# Side-chain swaps in a minibinder for an AsnC family regulator

The target is an AsnC family transcriptional regulator from Pseudomonadota.

Target sequence: MARSDLDRFDRRLLALVQRDAAQTADVLAGQVGLSPSAVQRRLKRLRETGVILSEIAVVDPLRVGKPNFFLAALEIERERPELIARLRQWLSAEEQIQQVYYVTGTADFVLVVVAPDVGAYDALMSRLMADNPNVRRFTTNVALGVGKRGLFVPIAD

Starting binder sequence: MKYTVEVKENEYGWLIVIVTDEDGNPVFYQAIPLDPDKDTWEVEFYLPDKDGNLKLKTLEVKKQ

All structures and binding outcomes here are computed predictions, not laboratory measurements.

## Round 1: P26K

Is the binder swap P26K likely to strengthen binding?

Prediction: No, it probably weakens it greatly. The binder's Pro26 sits in a loop, nestled against target Asn68, Phe70, Val118 and Val142. The lysine variant cannot be placed reliably, perhaps because a long, charged side chain suits this mostly nonpolar patch poorly.

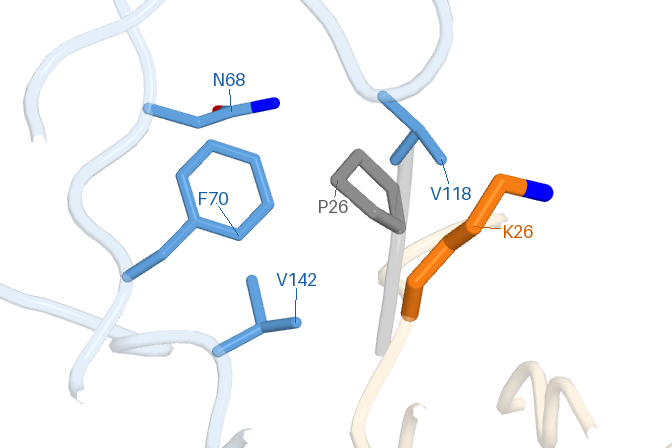
P26K beside target Asn68, Phe70, Val118 and Val142, with the old side chain gray, the new one orange and target residues blue. The close-ups each come from a single predicted structure, whose polar contacts are dashed; the text counts only contacts that most of the models share.

## Round 2: I18F

Is predicted binding worse or better with I18F?

Prediction: Worse. Ile18, on the binder's second strand, rests against target Val118. Phenylalanine is also hydrophobic, yet leaves the binding geometry uncertain, so its ring may be too bulky here.

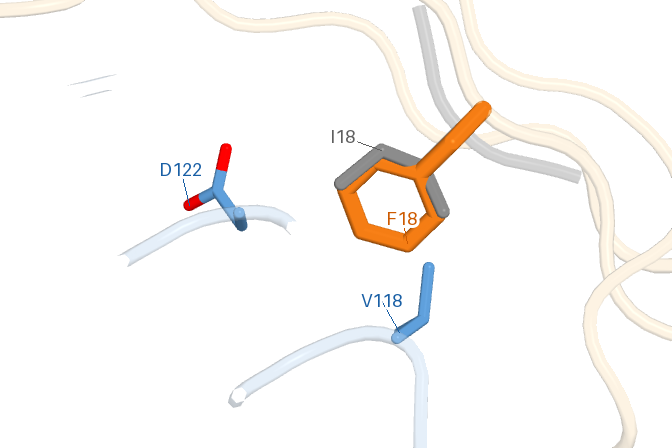
I18F near target Val118 and Asp122.

## Round 3: Y29Q

Does Y29Q disrupt the modelled association with the target?

Prediction: Yes, severely. Tyr29, on the binder's third strand, lies against target Tyr121, Asp122, Phe138 and Thr140, hydrogen-bonding to Asp122 and pairing backbones with Thr140. No dependable arrangement emerges with glutamine, which can hydrogen-bond but presumably cannot replace the ring's broad surface.

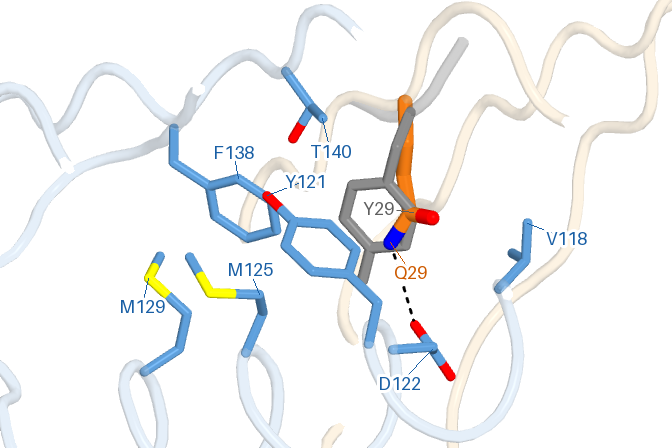
Y29Q among target Tyr121, Asp122, Phe138 and Thr140.

## Round 4: Y12N

Consider Y12N. Does it raise, lower or preserve predicted binding?

Prediction: It raises it. The binder's loop residue Tyr12 leans on target Ala130. Asparagine keeps that contact and adds a hydrogen bond to the backbone of target Ser126, which may anchor the loop to this helix. Although binder Pro48 loses touch with target Leu144, Y12N enters the working design.

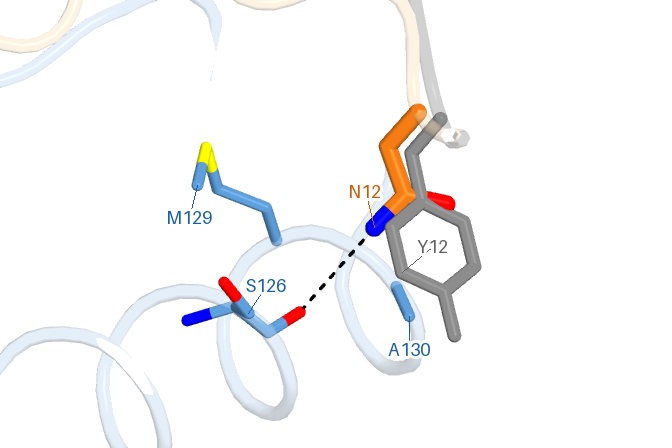
Y12N beside target Ser126, Met129 and Ala130.

## Round 5: W14Y

If we make W14Y, should we expect to lose affinity?

Prediction: No, we gain it. Trp14, on the binder's second strand, spreads across target Met129, Arg136, Arg137 and Phe138. Tyrosine retains Met129 and hydrogen-bonds to the backbone of target Val135. Elsewhere, binder Ile16 meets target Met129, binder Phe28 meets target Thr139, and binder Tyr29 gains a backbone bond with target Thr140. The smaller ring may let the strands settle better, and the swap is kept.

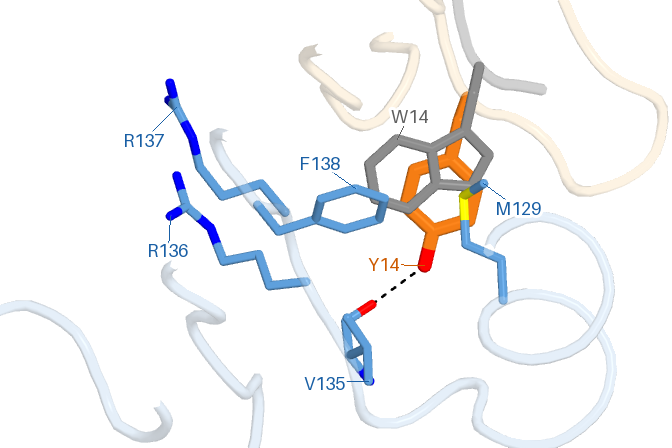
W14Y with target Met129, Val135, Arg136, Arg137 and Phe138.

## Round 6: V27Y and P33K

Claim: adding V27Y and P33K gives a better predicted binder than the working design. Agree or disagree?

Prediction: Agree, it binds better. On the binder's third strand, Val27 only grazes target Val142, whereas tyrosine lies against target Leu144. Binder Pro33 contacts target Arg136 and Arg137. Lysine stays against Arg136, pairs backbones with it, hydrogen-bonds to the backbone of target Pro133 and forms a salt bridge with target Glu77. Binder Gln30 loses its packing against target Thr139. Both swaps carry forward, though their contributions cannot be separated.

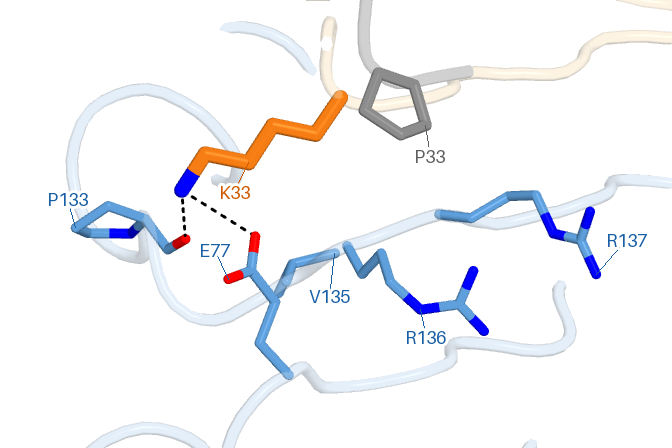
P33K near target Glu77, Pro133, Arg136 and Arg137.

## Round 7: Y14H and I32W

Are Y14H and I32W together likely to strengthen binding?

Prediction: No, they probably weaken it sharply. Binder His14 still touches target Met129 but lacks tyrosine's bond to target Val135, possibly for want of reach. On the binder's third strand, Trp32 contacts target Arg137 as isoleucine does. Binder Gln30 regains packing against target Thr139, but binder Asn12 loses target Ser126 and binder Ile16 loses target Met129. Either swap could be responsible.

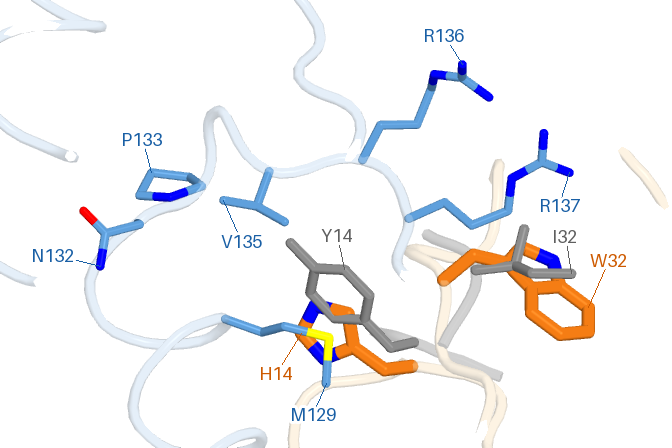
Y14H and I32W with target Met129, Val135 and Arg137.

## Round 8: P26T

Is computed binding worse or better with P26T?

Prediction: Worse. Threonine keeps proline's contacts with target Val118 and Val142 but gives up Asn68 and Phe70. Binder Asn12 also loses its bond to target Ser126, while binder Gln30 settles against target Thr139. Together with P26K, this suggests that proline's compact, rigid ring fits this patch particularly well.

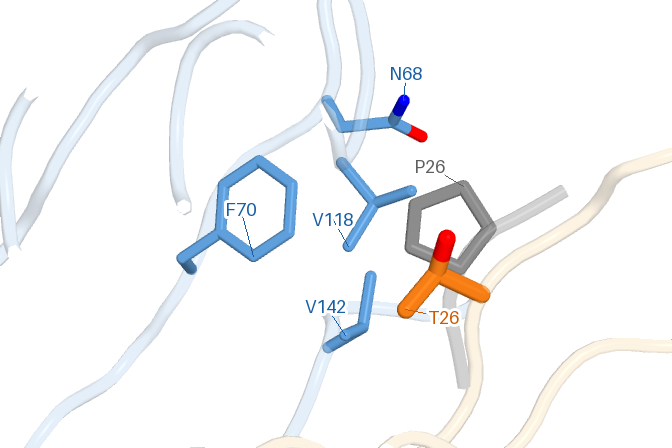
P26T beside target Asn68, Phe70, Val118 and Val142.

## Round 9: Y29F and K33E

Do Y29F and K33E disrupt the modelled association?

Prediction: Yes, badly. Binder Phe29 preserves the ring contacts and backbone pairing, but loses the hydrogen bond to target Asp122 and an additional one to target Thr140. Binder Glu33 holds on to target Arg136, loses the bond to target Pro133 and puts a negative charge beside target Glu77. Binder Gln30 gains packing against target Thr139. The missing hydroxyl and the charge repulsion are both plausible causes.

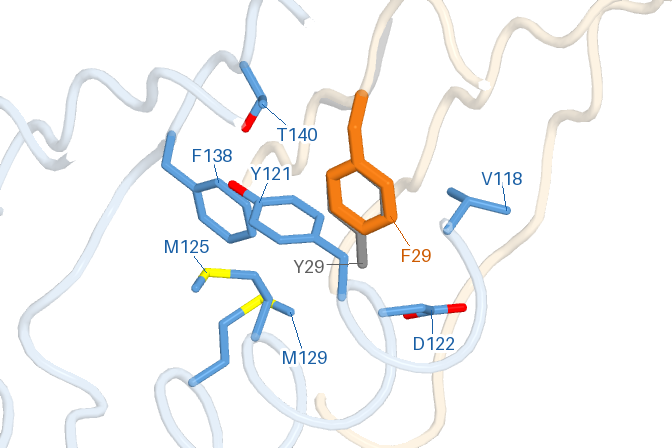
Y29F among target Tyr121, Asp122, Phe138 and Thr140.

## Round 10: Q30M

Consider Q30M. Is it expected to raise, lower or preserve binding?

Prediction: It lowers it substantially. Gln30, on the binder's third strand, hydrogen-bonds to target Thr139. Methionine is similar in size but has no amide, and the variant's placement becomes unclear, suggesting that this polar contact matters.

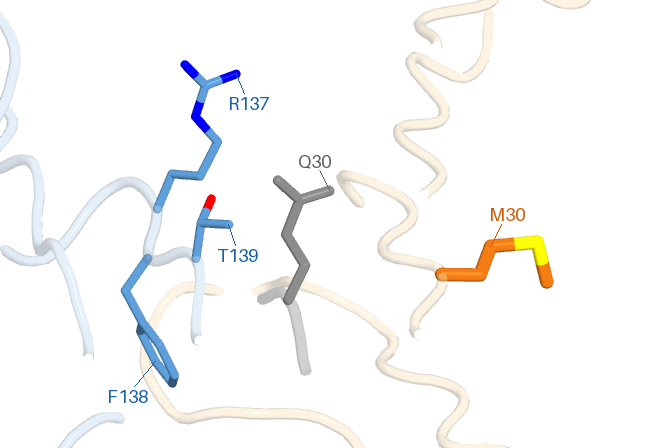
Q30M laid onto the earlier design's pose, with target Arg137, Phe138 and Thr139.

## Round 11: P26S and Y27W

If we make P26S and Y27W, do we lose predicted affinity?

Prediction: Yes, it falls steeply. Binder Pro26 covers the patch around target Phe70, and binder Tyr27 covers target Leu144. With serine and tryptophan, the complex is too uncertain to read contacts from. Earlier rounds make the loss of proline a suspect, but the larger tryptophan may contribute.

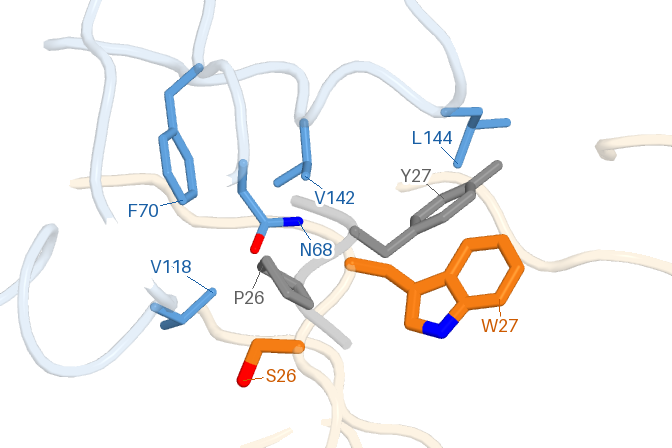
P26S and Y27W near target Asn68, Phe70, Val118, Val142 and Leu144.

## Round 12: K38I

Claim: the K38I variant is predicted to bind better than the working design. Agree or disagree?

Prediction: Agree, it binds better. Neither lysine nor isoleucine at this binder loop position touches the target consistently, so the contacts do not explain the gain. K38I joins the working design.

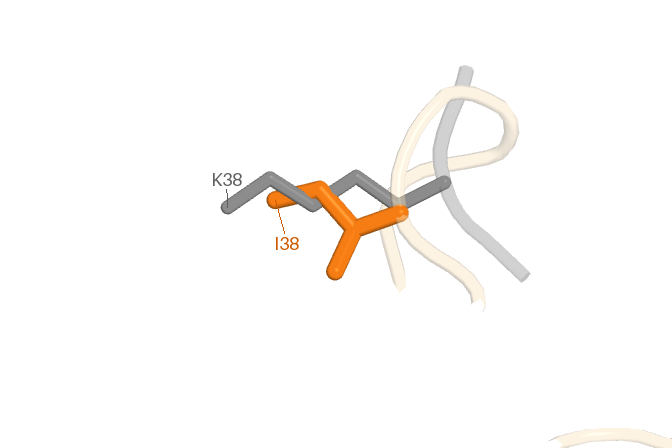
K38I, with no target residue close enough to draw.

## Round 13: Y14E

Is Y14E likely to strengthen binding?

Prediction: No, it probably weakens it greatly. Binder Tyr14 rests on target Met129 and bonds to the backbone of target Val135, while the glutamate variant finds no convincing fit. A carboxylate offers neither an aromatic face nor a hydrogen-bond donor, which may explain the loss.

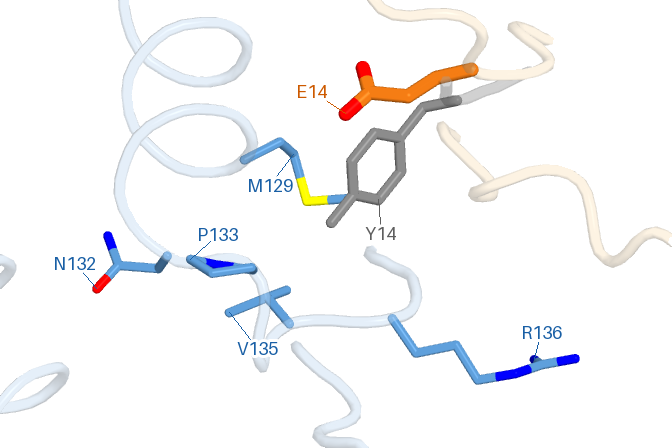
Y14E near target Met129, Val135 and Arg136.

## Round 14: K8R

Is modelled binding worse or better with K8R?

Prediction: Neither; it is about unchanged. From the binder's first strand, lysine and arginine each form a salt bridge with target Asp122, so either positive group seems to serve. The working design keeps Lys8.

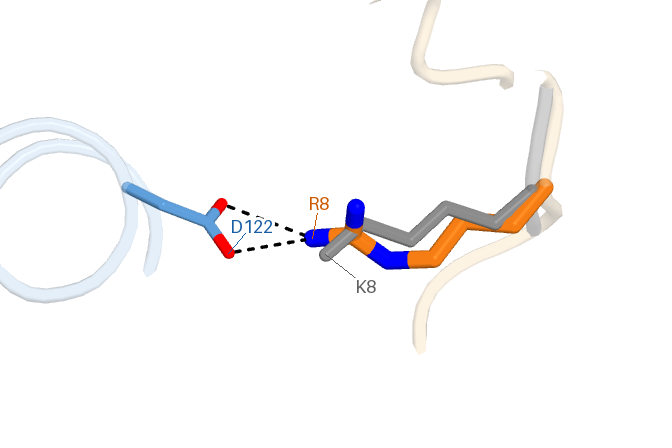
K8R beside target Asp122.

## Round 15: G24M

Does G24M disrupt the predicted association?

Prediction: Yes, it does. The binder's loop residue Gly24 just brushes target Val118, and methionine makes no lasting contact. The contacts explain little, though the loop may need a backbone shape that glycine adopts more easily.

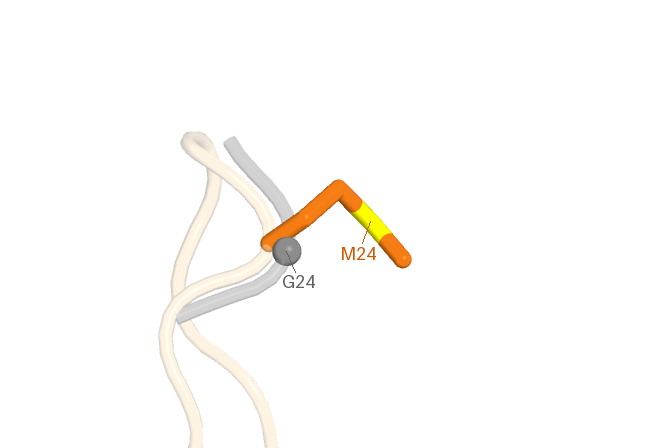
G24M, with no target residue near enough to show.

## Round 16: V5I

Consider V5I. Does it raise, lower or preserve computed binding?

Prediction: It roughly preserves it. Neither of these similar side chains, on the binder's first strand, steadily engages the target. Valine stays.

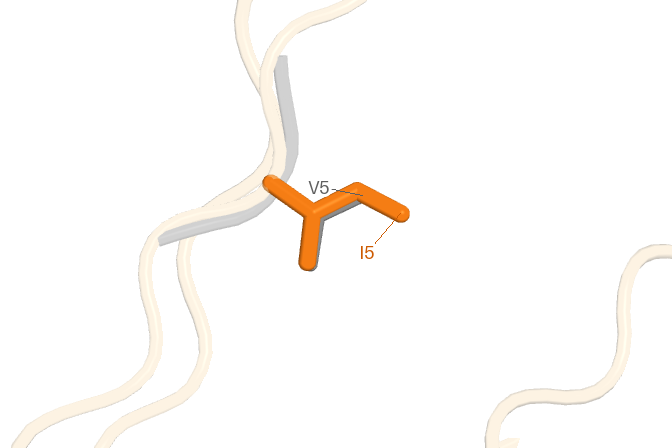
V5I, with no target residue within drawing range.

## Round 17: K57H

If we make K57H, do we expect to lose affinity?

Prediction: No, it stays about the same. This position on the binder's fifth strand has no persistent target contact with either residue, and lysine remains.

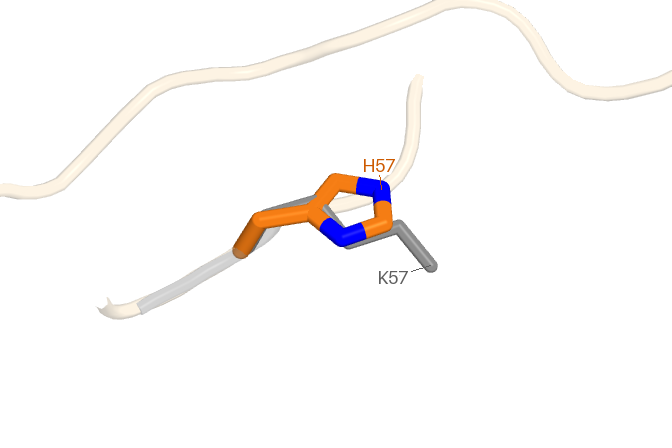
K57H, with no target residue close enough to appear.

## What this target wants

The best design overall carries Y12N, W14Y, V27Y, P33K and K38I. It is predicted to bind far better than the starting binder, with a confidently modelled interface.

Final sequence: MKYTVEVKENENGYLIVIVTDEDGNPYFYQAIKLDPDIDTWEVEFYLPDKDGNLKLKTLEVKKQ

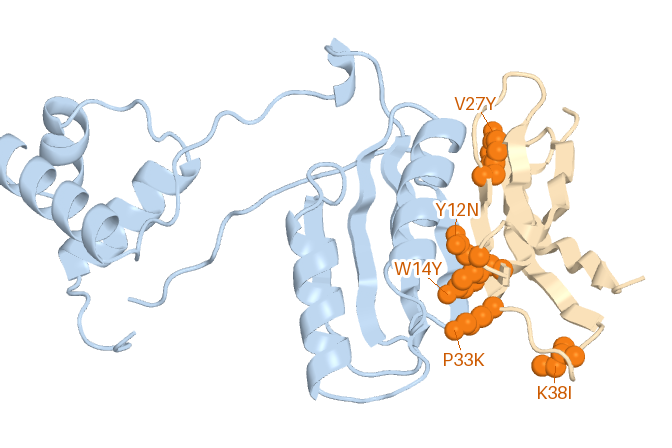
The final complex, with the target pale blue, the binder pale orange and side chains that differ from the start as orange spheres.

The predictions favor a binder whose third strand pairs with the target's backbone, joining binder Tyr29, Ala31 and Lys33 to target Thr140, Phe138 and Arg136, respectively. Along that strand, they favor a hydroxyl-bearing ring at position 29 for target Tyr121 and Asp122, and an amide at 30 for target Thr139. Tyrosine at 27 and a positive charge at 33, facing target Leu144 and Glu77, are supported as a pair.

Around this core, the preferred binder has proline at 26 for the patch around target Phe70, tyrosine at 14 for target Met129 and Val135, and asparagine at 12 for the backbone of target Ser126. Either lysine or arginine at 8 suits target Asp122, while isoleucine at 38 helps for reasons unknown.

The predictions argue against replacing binder Pro26 or Gly24, enlarging Ile18 to phenylalanine, or removing the ring of Tyr29 or the amide of Gln30. They also disfavor glutamate at binder position 14 and possibly at 33, where it is tried only alongside another swap.